# A helical minibinder for a Flavobacteriales DUF7793 protein

Our target is a DUF7793 domain-containing protein from a Flavobacteriales bacterium: MAPGETIEVRLAVLQLRADGIVEIRFKPGLTTDVAGVQEVVTARRRICGSGPRRVMVVLAPDVDFELGTTTTDTAPMVADRTVAEATVATTALNEKLARMYYDYIRHPFPTSVHTSEAEAVAWLLQQT

We start from this 94-residue minibinder: GKPMTYEEALKALFEAFENGELQEAWRVGQEVLSAFMRENPEEDPKETKELIVDIMDLLSHLNVENIKKVKEGALKGMSLEEIVELAEKLLAEQ

Backbone model:
């Protein structure tokens, strides 16, 4: 995948950044469901290509996550494509949900939650 | 199959935490929210979700004895806010 290339799915726009980070930017005003998350996972595998990538998930402030959307264990589906994953959550509810998600669902790669994109990028670039 | 009642979903939620089944707790949390809203359609879904998330967060830090105490109170008809308050009290004493 070339830097700057994007894949758009129902829930999100995925972009390979110039710094090699795969950005997954969730669209505002949508409810995340199992089918939508699976579509994101498929696109994530595609945009990561042959190498594992650092991945940044950016939540929209008003995105509504169904609590059950993570019952499909998606971490194994992306583990061979992921160096580390950071979630950017700018609302208190989304931050709590993201932290609980990573506490409840064990990931075979480093994860972190941030309240700003700049902090997430900085953290991701330190991961090897 | 009928959707779970609020009481059935709430019981299942507490049982998941009692057994340390955090992934199941996450799934059942959605069932609690859905059932609560079906039985209480006048309530604000966002505020209700925040309370349920707070309850789940608190339960994940309580020991099994205290989870059972909160469960007992909750199934006797405590409001979501009262469940949060009881769980917070027990966590602080733990």
């Amino acid at each position: 995948m070339a830097p700057g290339e994007t894949i758009e799915v129902r829930l999100a726009v995925l972009q390979l950044r110039a710094d090699g980070i795969v950005e997954i930017r969730f669209k505002p005003g949508l409810t995340t469901d199992v089918a939508g998350v699976q579509e994101v996972v498929t696109a994530r595998r595609r945009i990561c290509g042959s190498g594992p990538r650092r991945v940044m998930v950016v939540l929209a402030p008003d995105v509504d996550f169904e609590l059950g959307t993570t019952t499909t264990d998606t971490a194994p589906m992306v583990a061979d494509r992921t160096v580390a994953e950071a979630t950017v959550a700018t609302t208190a509810l989304n931050e709590k949900l993201a932290r609980m998600y990573y506490d409840y669902i064990r990931h075979p790669f480093p994860t972190s939650v941030h309240t700003s994109e700049a902090e997430a990028v900085a953290w991701l670039l330190q991961q090897t | 199959g009928k959707p779970m009642t609020y009481e059935e979903a709430l019981k299942a939620l507490f049982e998941a935490f009692e057994n340390g089944e955090l992934q199941e707790a996450w799934r059942v949390g959605q069932e609690v929210l859905s059932a609560f809203m079906r039985e209480n359609p006048e309530e604000d879904p966002k505020e209700t979700k925040e309370l349920i998330v707070d309850i789940m967060d608190l339960l994940s830090h309580l020991n099994v004895e205290n989870i059972k105490k909160v469960k007992e109170g909750a199934l006797k008809g405590m409001s979501l806010e009262e469940i949060v308050e009881l769980a917070e009290k027990l966590l602080a004493e733990q």

The site on the target has two sides. One is a stretch from Asp64 to Thr71, running from a loop into a helix and including Leu67. The other is a helical face presenting Leu93, Lys96, Leu97, Met100, Tyr101 and Tyr104, followed by Ile105. The binder meets them mainly with helices 2 and 3.

The structures and the effect of each sequence change are inferred from a prediction model, and nothing here is measured. Every substitution is in the binder, and each design is built on, and compared with, the best design so far.

## Helix 3 and the target's helical face

We begin with p.Asp54Ser + p.Asp57Ser, and predicted affinity decreases. On helix 3, Asp54 forms a salt bridge with the target's Lys96, while Asp57 rests against its Met100. Serine keeps a hydrogen bond at 54 but has no charge, and at 57 it hardly reaches the methionine. Either loss could matter.

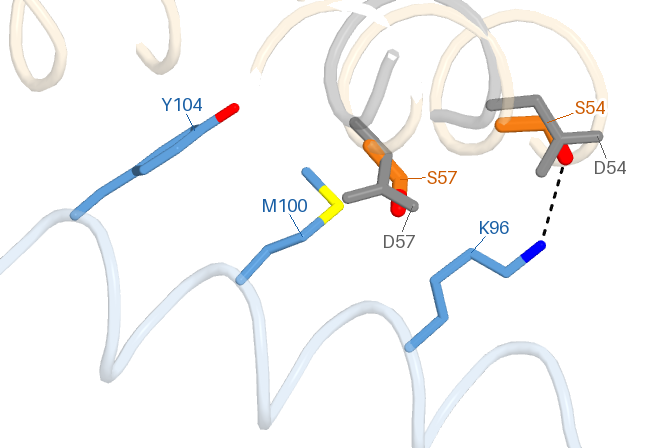
The binder's p.Asp54Ser + p.Asp57Ser beside target Lys96, Met100 and Tyr104, with old side chains in gray, new ones in orange and target residues in blue. The close-ups each come from a single predicted structure, whose polar contacts are dashed; the description keeps to bonds found in a majority of the models.

Between those positions, p.Met56Ser is predicted to bind far worse. Met56 lies against the target's Met100 and hydrogen-bonds to its Tyr104 through the backbone. Serine keeps that bond but loses the packing, so the long, nonpolar side chain appears to be what counts.

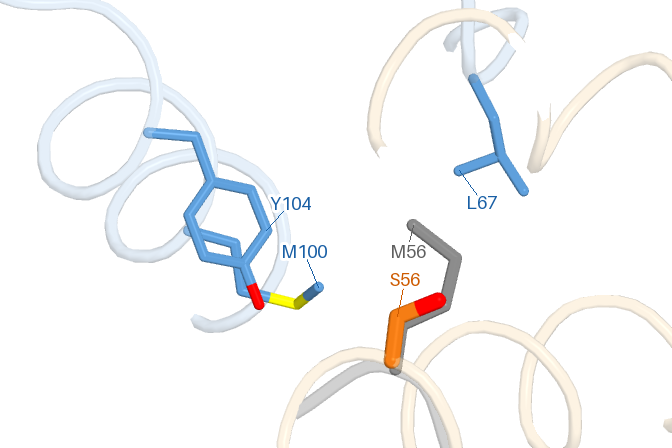
The binder's p.Met56Ser near target Leu67, Met100 and Tyr104.

With p.Gly29Glu + p.Met56Tyr, the design underperforms badly in silico. Gly29, on helix 2, only grazes the target's Leu67, and Met56 contacts its Met100. After the change, the model cannot place the binder reliably, so we have no new contacts to read. Crowding at either position is plausible, but unproven.

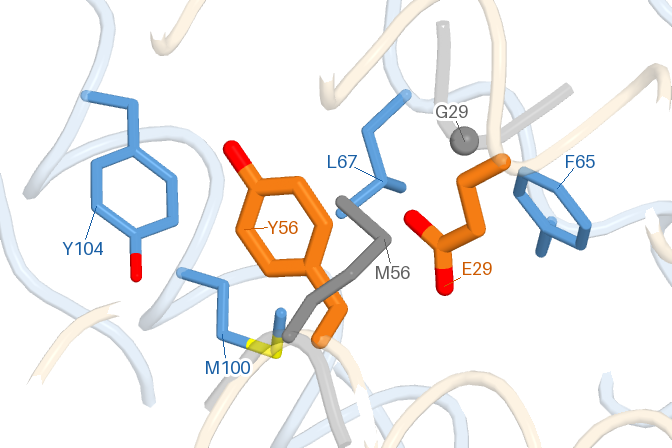
The binder's p.Gly29Glu + p.Met56Tyr with target Phe65, Leu67, Met100 and Tyr104.

Further along helix 3, p.Ser60Ile is expected to hurt. Both serine and isoleucine touch the target's Tyr104, while elsewhere the binder's Trp26 loses its hydrogen bond to the backbone of target Leu67. Perhaps the branched side chain nudges the fit, though the contacts offer no firm explanation.

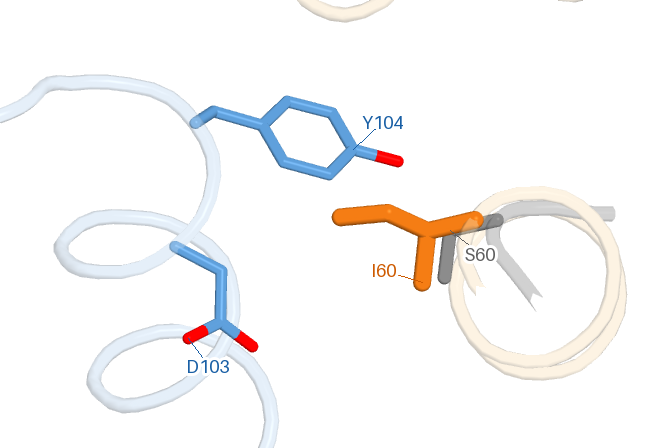
The binder's p.Ser60Ile beside target Asp103 and Tyr104.

## Helix 2 and the space between Leu67 and Tyr104

Now take p.Trp26His, which is predicted to bind worse. Trp26 spans both sides of the site, touching the target's Leu67, Leu97, Met100, Tyr101 and Tyr104. Histidine preserves a hydrogen bond to target Thr70 and still reaches Met100 and Tyr104, but lets go of the others. A small, polar ring seems a poor match for this largely hydrophobic surface.

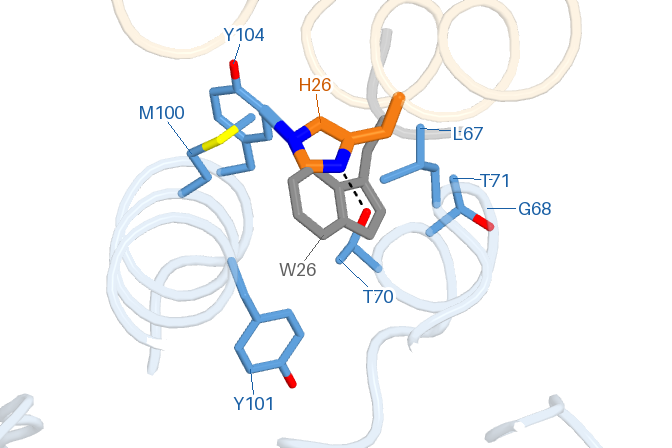
The binder's p.Trp26His among target Leu67, Thr70, Met100, Tyr101 and Tyr104.

One turn earlier, p.Gln23Leu also lowers predicted affinity. Leucine meets the target's Ile105, as glutamine does, but the binder shifts. Its Lys49 gains contact with target Leu93, while Trp26, Gln30 and Lys49 lose their hydrogen bonds to the target backbone at Leu67 and Phe65. That disturbance probably outweighs any benefit from pairing two hydrophobic residues.

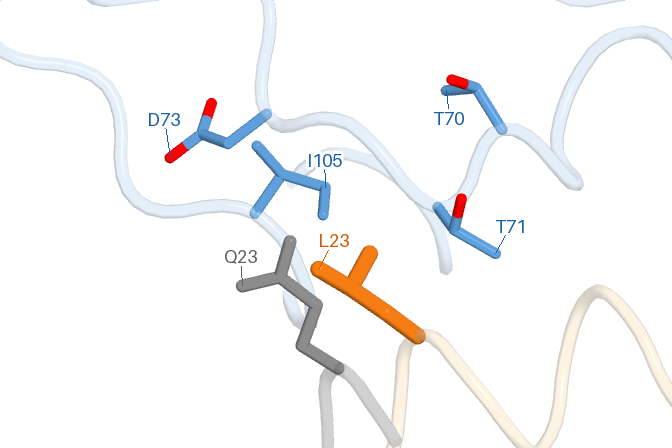
The binder's p.Gln23Leu near target Thr70, Thr71 and Ile105.

Next, p.Phe17Tyr + p.Trp26Phe outperforms the starting design in silico and becomes the best design so far. On helix 1, Tyr17 keeps phenylalanine's contact with the target's Tyr104 and adds a hydrogen bond to it. Phe26 gives up tryptophan's hydrogen bonds and its contact with target Leu97, yet packs against Leu67, Thr70, Met100, Tyr101 and Tyr104. Position 26 apparently can do without those bonds, although we cannot say which substitution brings the gain. Both carry forward.

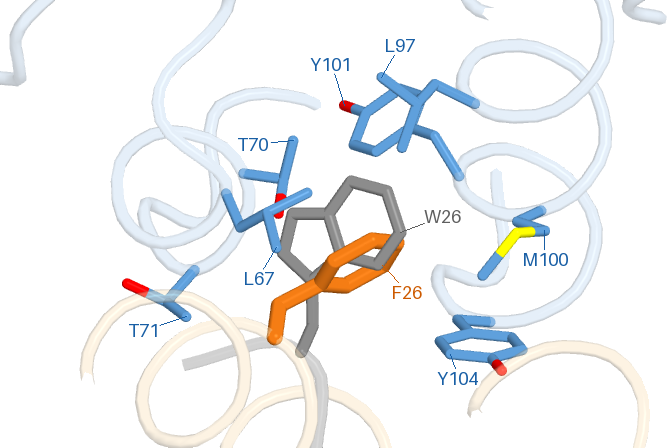
The binder's p.Trp26Phe among target Leu67, Thr70, Leu97, Met100, Tyr101 and Tyr104.

## Around Tyr104 and the rim of the site

For p.Leu22Arg + p.Met56Phe, predicted affinity decreases sharply. Arg22, on helix 2, touches the target's Tyr104 just as leucine does, and Phe56 reaches its Leu67 as well as Met100. But the backbone hydrogen bond from 56 to Tyr104 disappears, the binder's Tyr17 stops packing against Tyr104, and its Val53 leaves Met100. A rigid ring may fit less well than flexible methionine, though the arginine could also be responsible.

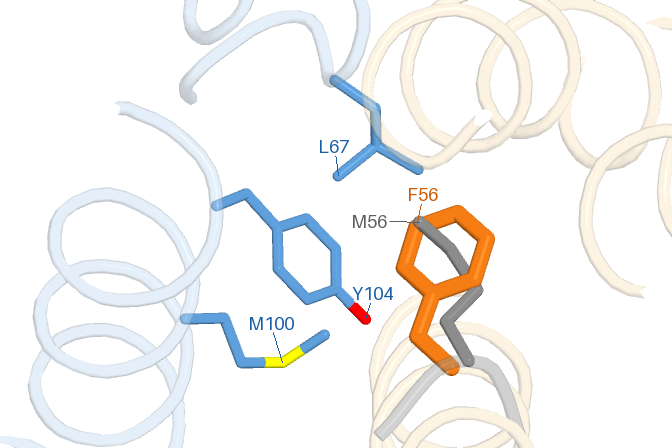
The binder's p.Met56Phe beside target Leu67, Met100 and Tyr104.

Back on helix 1, p.Ala16Val is expected to help, and we keep it in the best design so far. Neither alanine nor valine makes lasting contact with the target. Elsewhere, the binder's Ala25 now meets target Tyr104, and its Gln23 leaves Ile105. The effect looks indirect, perhaps through the way the binder's helices settle together.

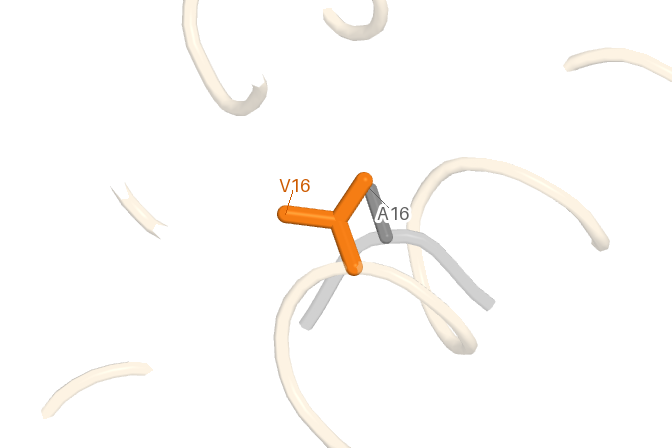
The binder's p.Ala16Val, with no target residue close enough to be drawn.

With p.Arg27Lys, predicted affinity is essentially unchanged. Arg27, on helix 2, now only brushes the target's Thr71, and lysine sits against it more fully. Both are long and positively charged, and the closer contact brings no evident benefit, so Arg27 stays.

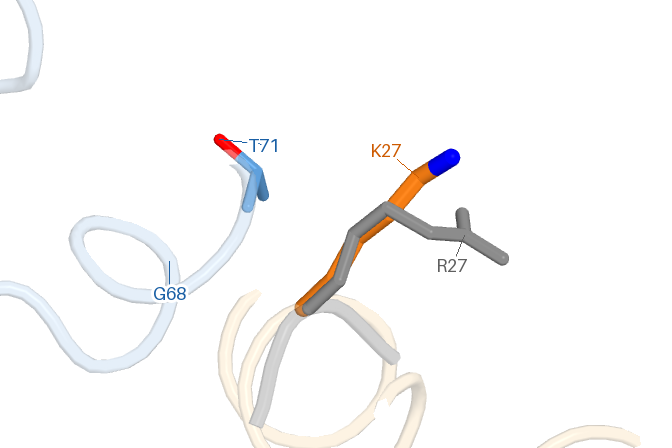
The binder's p.Arg27Lys near target Gly68 and Thr71.

The pair p.Ala25Met + p.Phe26Leu is predicted to bind much worse. Met25 retains alanine's contact with the target's Tyr104, but Leu26 no longer reaches its Met100 or Tyr101. The binder's Tyr17 and Ser60 also lose their packing on Tyr104, and Met56 loses its hydrogen bond there. Extra bulk at 25 may displace these neighbors, leucine may leave space unfilled, or both.

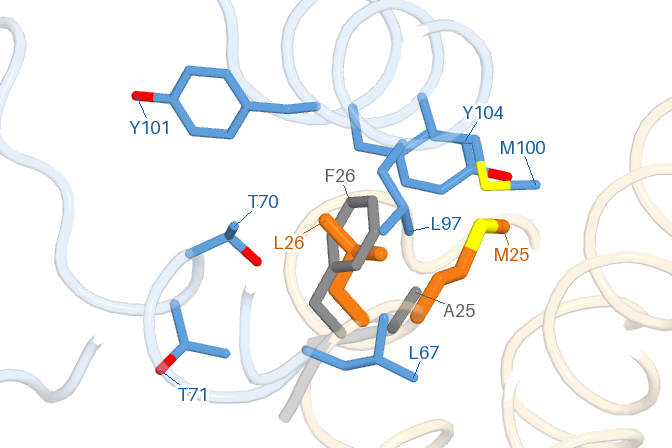
The binder's p.Ala25Met + p.Phe26Leu among target Leu67, Thr70, Met100, Tyr101 and Tyr104.

Further along helix 2, p.Ser34Asp performs about the same in silico. Neither residue engages the target consistently, so the new charge presumably has no partner there. We stay with serine.

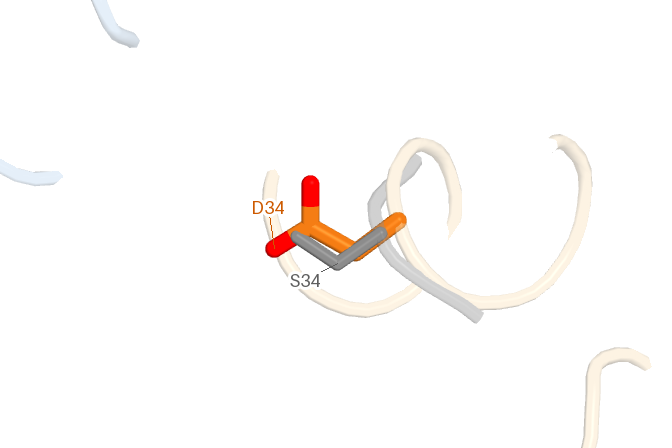
The binder's p.Ser34Asp, with no target residue near enough to be shown.

## The Lys96–Met100 patch and the Phe65 loop

Returning to helix 3, p.Asp57Gly is expected to hurt. In the best design so far, Asp57 packs against the target's Lys96 and Met100 and forms a salt bridge with the lysine. Glycine loses that bridge and merely skims Met100 and Tyr104. The missing side chain is a likely cause, and glycine also tends to destabilize helices.

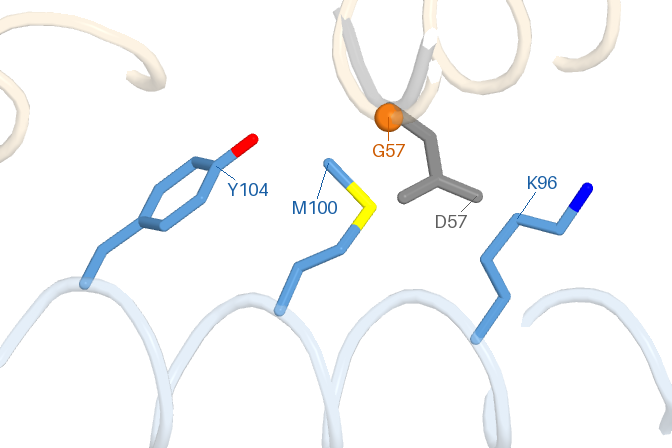
The binder's p.Asp57Gly near target Lys96, Met100 and Tyr104.

On helix 2, p.Phe26Val brings a large decrease in predicted affinity. Valine loses all of phenylalanine's partners and touches only the target's Phe65. The binder's Gln30 also lets go of target Leu67, and its Lys49 loses the hydrogen bond to the Phe65 backbone. A short, branched side chain seems unable to span the site.

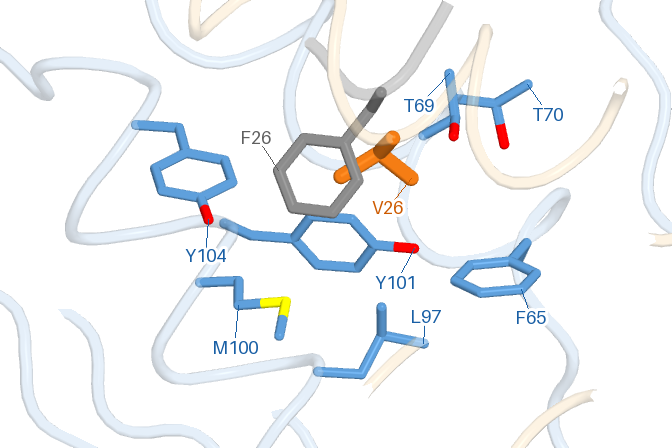
The binder's p.Phe26Val among target Phe65, Thr70, Met100, Tyr101 and Tyr104.

Combining p.Leu22Asp + p.Asp57Glu gives a design that underperforms in silico. Asp22 still touches the target's Tyr104, but puts a charge where leucine offers a nonpolar surface. Glu57 keeps the salt bridge to target Lys96 while losing Met100, and the binder's Met56 loses its backbone bond to Tyr104. Keeping the salt bridge does not protect this design, though either substitution could explain the decline.

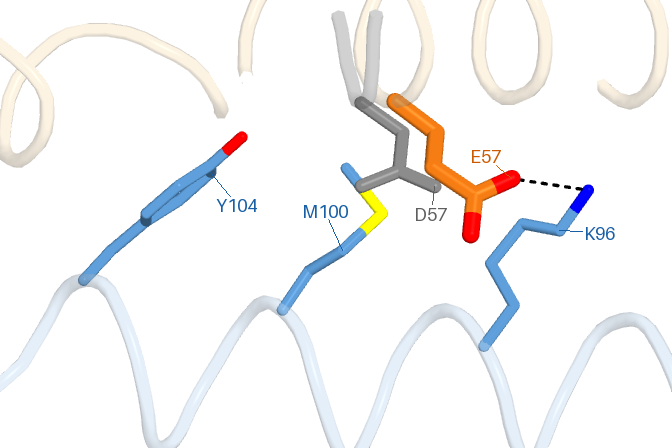
The binder's p.Asp57Glu beside target Lys96, Met100 and Tyr104.

With p.Phe26Met + p.Lys49Arg, the design is predicted to bind worse. Met26 keeps the target's Met100 and Tyr101 and gains Phe65 and Leu97, but gives up Leu67, Thr70 and Tyr104. On helix 3, Lys49 forms a salt bridge with target Asp64, bonds to the Phe65 backbone and touches Leu67; arginine only leans on Phe65. The binder shifts, bringing its Gln30 and Leu33 onto Phe65, while Gln30 leaves Leu67 and Val53 leaves Met100. The new packing apparently cannot make up for these losses, whichever substitution causes them.

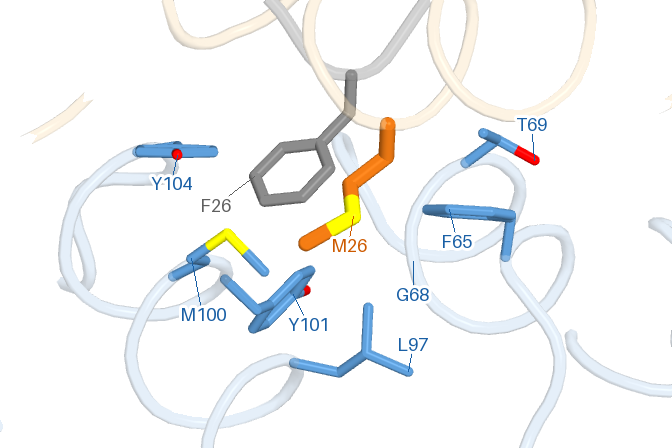
The binder's p.Phe26Met among target Phe65, Leu97, Met100, Tyr101 and Tyr104.

## What this target wants from a binder

The best design overall carries p.Ala16Val + p.Phe17Tyr + p.Trp26Phe. Its interface is modelled with confidence, and it is predicted to bind far better than the starting design.

Its sequence is: GKPMTYEEALKALFEVYENGELQEAFRVGQEVLSAFMRENPEEDPKETKELIVDIMDLLSHLNVENIKKVKEGALKGMSLEEIVELAEKLLAEQ

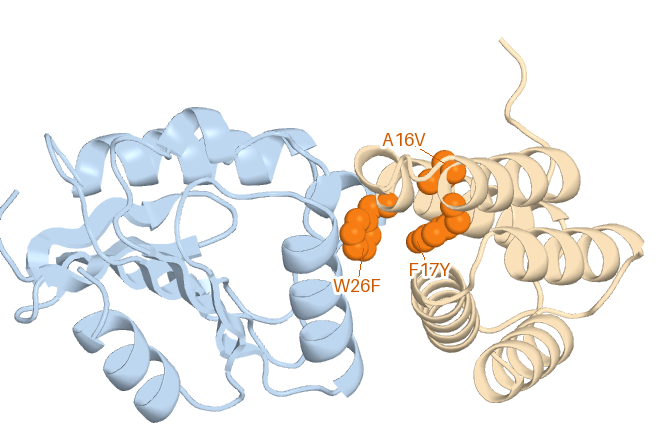
The final complex, with the target in pale blue, the binder in pale orange and side chains that differ from the start as orange spheres.

At the center, the predictions favor a large, hydrophobic aromatic residue at binder position 26, reaching from the target's Leu67 to its Met100, Tyr101 and Tyr104. They also favor flexible methionine at 56, packing on Met100 alongside the binder's Val53. The target's Tyr104 is surrounded by the binder's Tyr17, Leu22, Ala25 and Ser60, with Tyr17 and the Met56 backbone supplying hydrogen bonds. Valine at 16 seems to help from outside the interface.

Around that core, the preferred design has Asp54 and Asp57 facing the target's Lys96, Lys49 pairing with its Asp64, and both Lys49 and Gln30 bonding to the target backbone at Phe65 and Leu67. The substitutions tried at binder positions 27 and 34 make little difference.

The predictions argue against histidine or valine at 26, serine at 56, glycine at 57, leucine at 23 and isoleucine at 60. They also caution against charge at 22 or 29, bulk at 25, aliphatic chains generally at 26, rings at 56 and arginine at 49, though that evidence comes largely from paired substitutions. Above all, they favor a binder that holds both sides of the site at once.